# Designing a minibinder against a strand edge of UspA

This site on the bacterial universal stress protein UspA poses a mixed chemical problem. A strand offers backbone groups that need hydrogen-bond partners, the nonpolar side chains beside it need covering, and charged residues border both. A binder has to satisfy them all with a single fold.

Target sequence: MNIVVAYRSSKLAMKMLDTAIEHAKNYNGTIFVVTSLEGGSKQDVDEVNEARDSLEHAKKRIEKEGIACETHLLVHGLSAGEDIVEFAKEKKADEIIVGVQKKSKVGKFLMGSTAQHIILSAHCPVIAVKY

Starting minibinder: DSEVKLSEEELEEVIEFALEILRLMKEHGSPQKAVVVERIFEGPGGRPRVFRVPVKKDMSEEALKELIRARRRQ

The structures and changes in binding described here are computed predictions, not measurements.

The binder has 74 residues, so positions from 100 upward always belong to the target; lower-numbered target residues are identified as such. In the starting model, V36, E38 and I40 of the binder's first strand form backbone hydrogen bonds along target V126, A128 and K130. Its first helix sets F17 and L24 against the neighbouring nonpolar surface, and the connecting loop passes over target L120. Each variant is compared with the parent sequence, meaning the best design up to that point.

## The helix face and the paired strand

E13D and E20S, both in the helix, improve the modelled interface. E13 has no stable partner, whereas D13 forms a salt bridge with target K130. S20 keeps the contact that E20 makes with F109. The ion pair may help, as may removing a charge from beside an aromatic ring, but their contributions cannot be separated. This variant becomes the parent sequence.

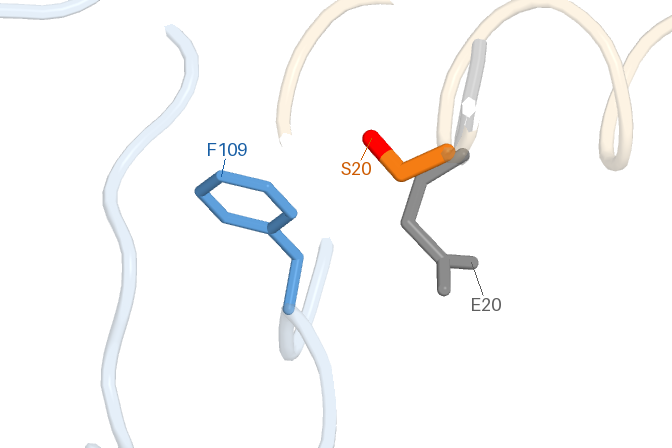
E20S beside target F109, with the old side chain in gray, the new one in orange and the target in blue. Throughout, dashed lines are the polar contacts of just the one model drawn; only those that persist from model to model count as bonds in the text.

With E38D and I40L in the strand, predicted affinity is lower. Backbone pairing survives, but the shorter aspartate lacks the hydrogen bond from E38 to target H23. L40 still meets V129 and Y131 and also reaches target K15, while F17 loses V129 and V35 loses V126. Either shorter reach or altered packing could be responsible. The parent sequence stays.

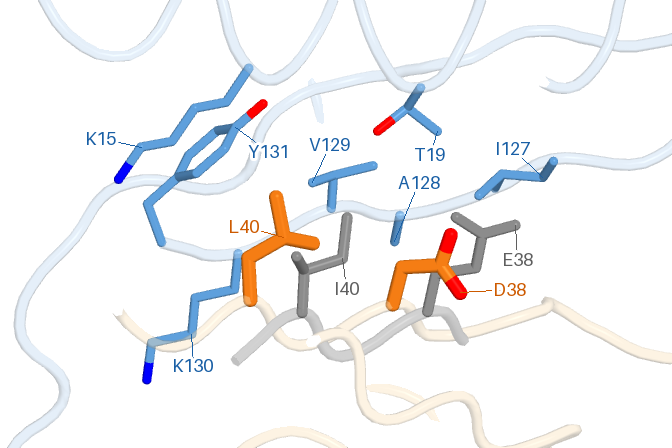
E38D and I40L with target K15, T19 and I127 through Y131.

K33W in the loop and V37I in the strand are predicted to be harmless, though no better. K33 donates a hydrogen bond to the backbone of H123; tryptophan gives this up and only grazes H123, C124 and P125. Either side chain at position 37 just brushes A128. The added bulk seems to find little to cover, and neither substitution is kept.

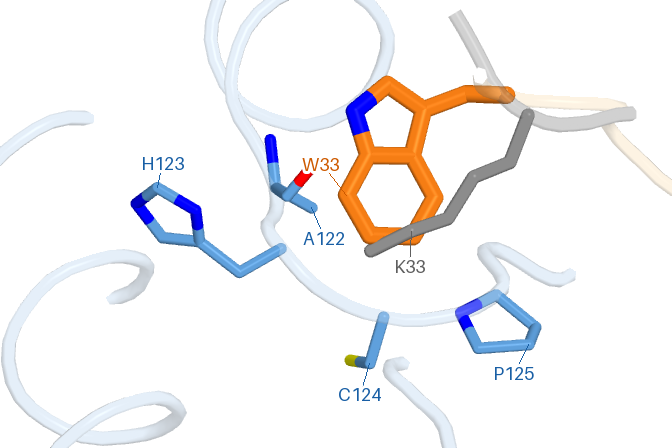
K33W near target A122, H123, C124 and P125.

When E38R accompanies I40L, the modelled interaction gets weaker. Arginine trades the bond to target H23 for a hydrogen bond to target T19 and a salt bridge with target E22. Meanwhile, L40 touches target K15 instead of V129, F17 also loses V129, and V36 loses I127. The new polar contacts may not repay the lost packing, so the parent sequence stands.

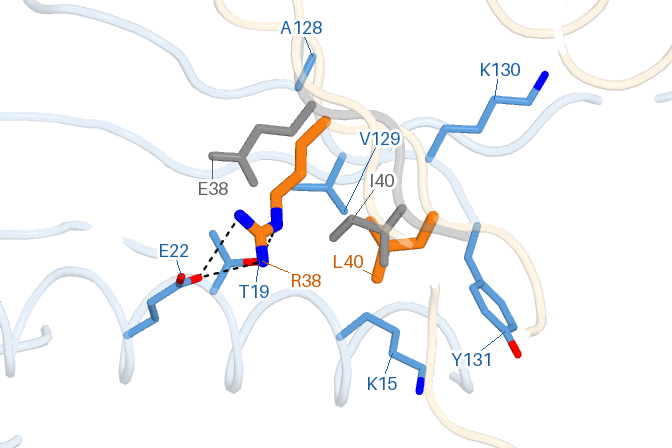
E38R and I40L with target K15, T19, E22 and A128 through Y131.

## The connecting loop

H28G, at the end of the helix, and P31K, in the loop, are together predicted to be helpful. Glycine gives up most of the histidine's contact with L120. However, where P31 only skims L120, K31 forms a backbone hydrogen bond with it and rests against S121. Proline has no amide hydrogen to donate, so replacing it plausibly permits this bond, and glycine may ease the turn. S30 also switches its hydrogen bond from the backbone of L120 to that of I119. Both substitutions enter the parent sequence.

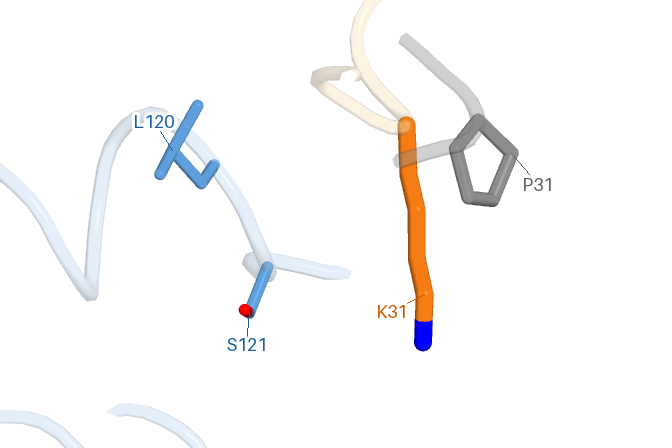
P31K beside target L120 and S121.

## The charged rim and the nonpolar patch

E16D in the helix and V36M in the strand leave predicted affinity essentially unchanged. The shorter acid loses the salt bridge to K102, while methionine preserves the backbone pairing and the contact with I127. Binder R52 gains a salt bridge with target E22, which may offset the loss. The pair is not adopted.

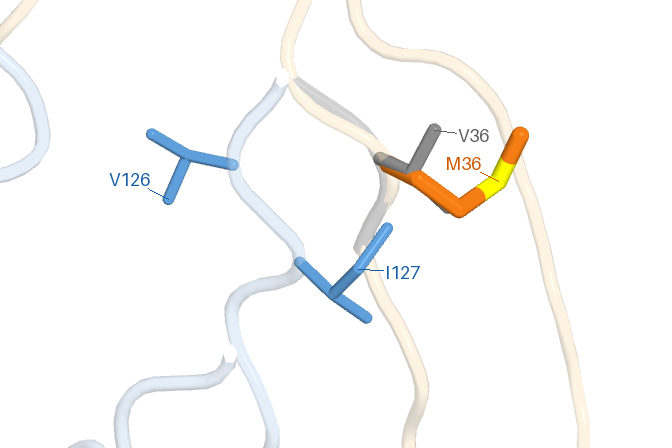
V36M next to target V126 and I127.

Combining E16D with the strand substitution R39A makes the modelled interface deteriorate sharply. The K102 bridge disappears again, and alanine, like arginine, touches K130. E38 exchanges target H23 for target T19, leaves I127 and approaches the like charge of target E22; S20 loses F109. Because E16D is tolerated in the previous variant, suspicion falls on R39A, even though it removes a positive charge from beside K130.

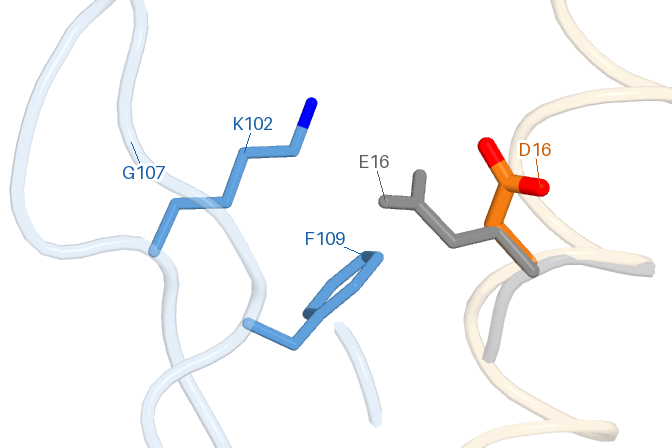
E16D with target K102, G107 and F109.

V36M with R39A also gives much lower predicted affinity than the unchanged parent sequence. M36 keeps its backbone bonds but loses I127, A39 scarcely reaches K130, and F17 loses V129. E38 again bonds to target T19, close to target E22. R39A is common to both large losses, which suggests that arginine helps seat the strand. An apparent charge conflict is therefore not enough reason to remove a residue.

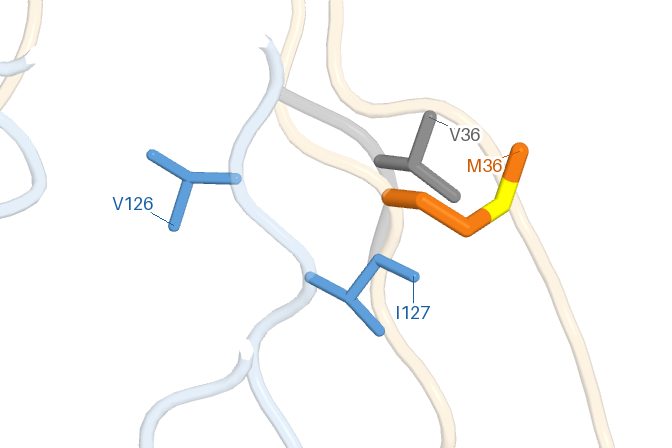
V36M alongside target V126 and I127.

The helix substitutions F17Q and L24S are predicted to be very harmful. In the parent sequence, F17 nestles among V100, F109, A128, V129 and K130, while L24 covers M111, Q116, I119 and L120. The variant cannot be placed reliably on the target, so its contacts are unknown. Polar replacements probably strip away much of the nonpolar surface that holds the helix in place.

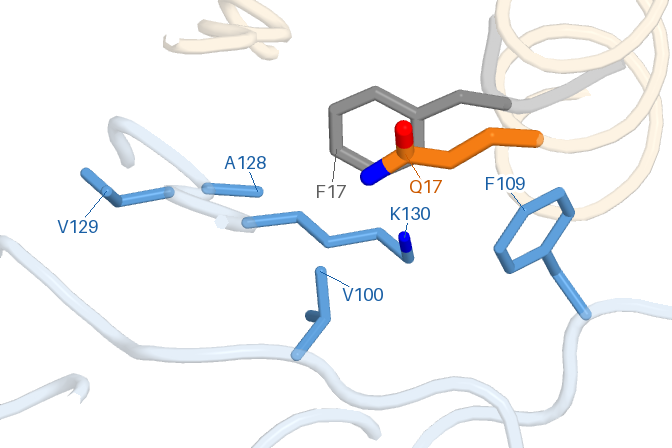
F17Q with target V100, F109, A128, V129 and K130.

The modelled interaction gets much weaker with R39H and R52M. Histidine still touches K130, and methionine loses the faint contact that R52, in the second strand, makes with target H23. E38 switches from target H23 to target T19, and F17 loses A128 and V129. This resembles the disturbances seen with R39A, although R52M may contribute.

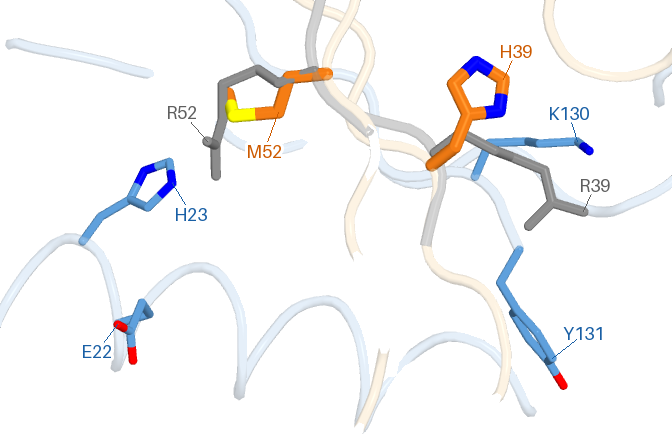
R39H and R52M with target E22, H23, K130 and Y131.

D13E and G28H restore two starting residues, and predicted affinity is lower. Here E13 keeps the salt bridge to K130, and histidine makes fuller contact with L120 than glycine does. The contacts do not explain the decline, and they caution against crediting the earlier gain simply to the presence of that bridge. D13 and G28 stay.

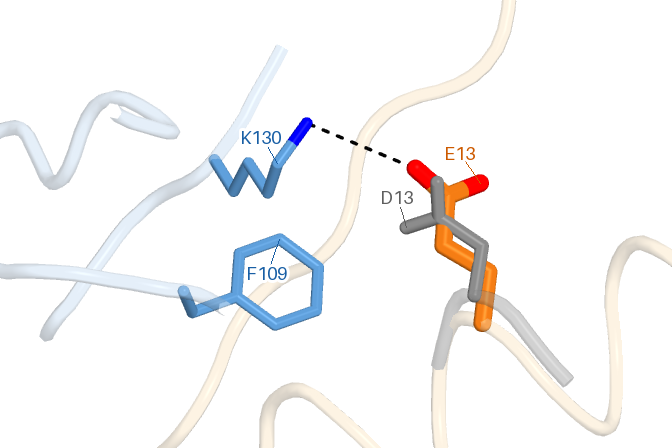
D13E near target F109 and K130.

F17L in the helix and I40F in the strand leave the modelled interface about as good as before. Leucine retains F109 and K130 but no longer reaches V100, A128 or V129. F40 preserves the backbone bond to K130 and the contacts with V129 and Y131. Both positions may accept some other nonpolar shapes, or one substitution may compensate for the other. Neither is carried forward.

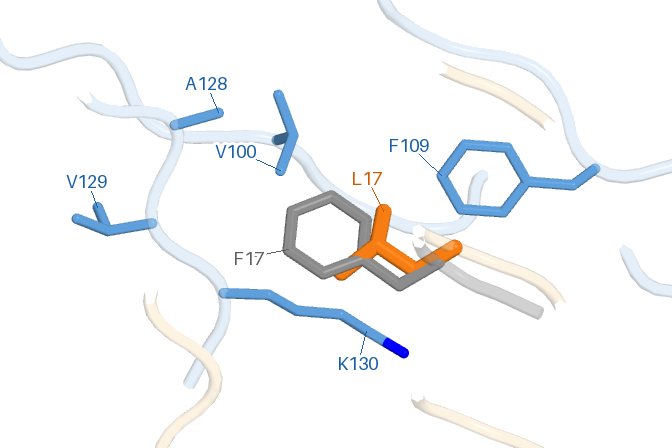
F17L with target V100, F109, A128, V129 and K130.

With S20F in the helix and E38L in the strand, the modelled interface deteriorates greatly. The binder shifts position, and F20 meets M111 where serine meets F109. L38 has no lasting contact, so the bond to target H23 and the backbone pairing with A128 and K130 are gone. F17 and L24 also lose some packing. A bulky ring, the loss of a polar anchor, or both could drive the displacement.

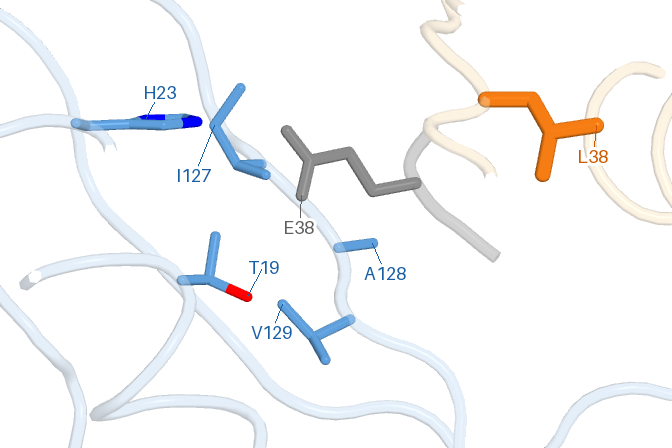
E38L with target T19, H23, I127, A128 and V129.

## Around target I119 and L120, and along the strand edge

M25I in the helix and V35L in the strand are predicted to be harmful. Position 25 stays at the fringe of I119 and L120. L35 contacts I119 in place of valine's partner V126, and S30 loses its bond to the I119 backbone. The longer leucine may unsettle the loop, though an effect of M25I cannot be excluded.

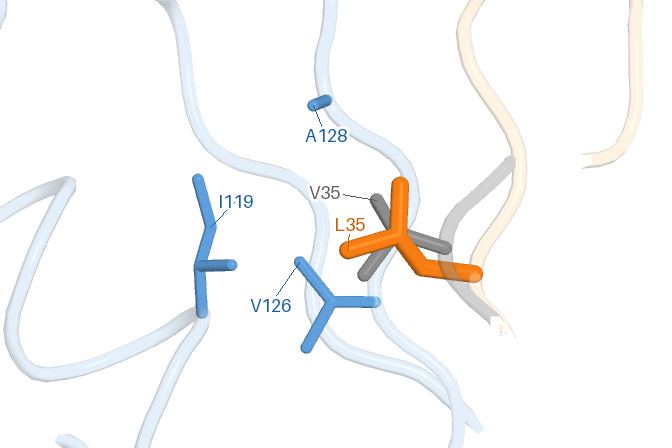
V35L among target I119, V126 and A128.

Predicted affinity is far lower for L24S with R39V. Serine keeps only M111, giving up leucine's contacts with Q116, I119 and L120. V39 still touches K130, but D13 loses its salt bridge, S20 leaves F109, and E38 trades target H23 for target T19. Both positions feature in earlier large losses, so either substitution could be costly.

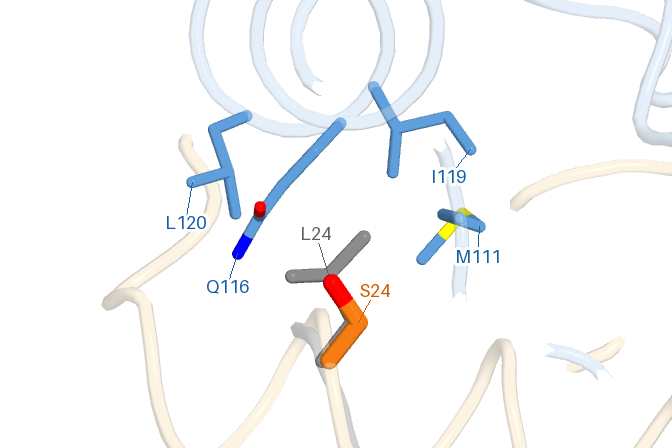
L24S facing target M111, Q116, I119 and L120.

D13Q in the helix and K31Y in the loop weaken the modelled interaction. Neutral glutamine cannot form the salt bridge to K130 and finds no other stable partner. Tyrosine keeps the backbone bond to L120 but loses lysine's contact with S121. E38 again moves from target H23 to target T19. Any of these changes could contribute, and D13 and K31 are retained.

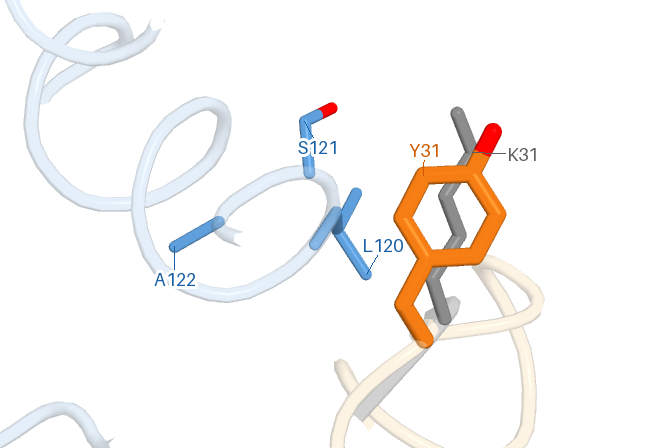
K31Y beside target L120, S121 and A122.

I21A in the helix, paired with I40L, lowers predicted affinity. Alanine hardly reaches M111, which I21 covers, and L24 loses M111 too. L40 keeps its backbone bond and Y131 but exchanges V129 for target K15, while S30 loses its bond to I119. Thinner nonpolar packing is a plausible cause. Every variant containing I40L is predicted to bind less well, although it is never tested alone.

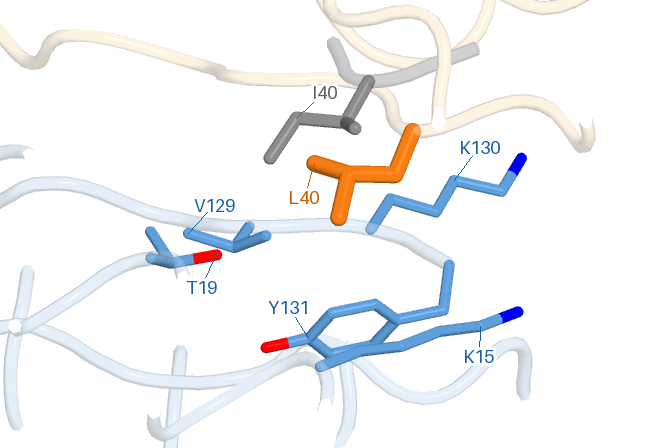
I40L with target K15, T19, V129, K130 and Y131.

## The interface as a whole

The best design carries E13D, E20S, H28G and P31K. Its predicted binding is far better than that of the starting design, and its interface is modelled with confidence.

Final sequence: DSEVKLSEEELEDVIEFALSILRLMKEGGSKQKAVVVERIFEGPGGRPRVFRVPVKKDMSEEALKELIRARRRQ

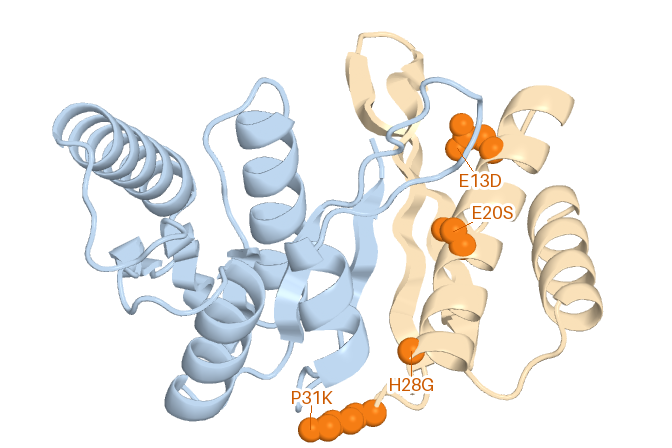
The final complex, with the target in pale blue, the binder in pale orange and the side chains that differ from the start as orange spheres.

The predictions favor a binder whose strand pairs with target V126, A128 and K130 through the backbone of positions 36, 38 and 40. Glutamate at 38 reaches target H23, arginine is preferred at 39 despite the nearby K130, and isoleucine at 40 covers V129 and Y131. Phenylalanine at 40 is tolerated, at least alongside F17L.

On the helix, they favor substantial nonpolar side chains at 17, 21 and 24, over the surface that includes F109, M111, I119 and L120, together with aspartate at 13 and serine at 20. Around the loop, they favor glycine at 28 with lysine at 31, a combination that brings backbone hydrogen bonding to L120.

The changes to avoid are inferred from paired substitutions: replacing R39 or E38, making 17 and 24 polar, trimming 21 to alanine, adding bulk at 20, and placing leucine at 35 or 40. A new contact at the rim is not expected to help much if the strand and the nonpolar patch lose their fit in exchange.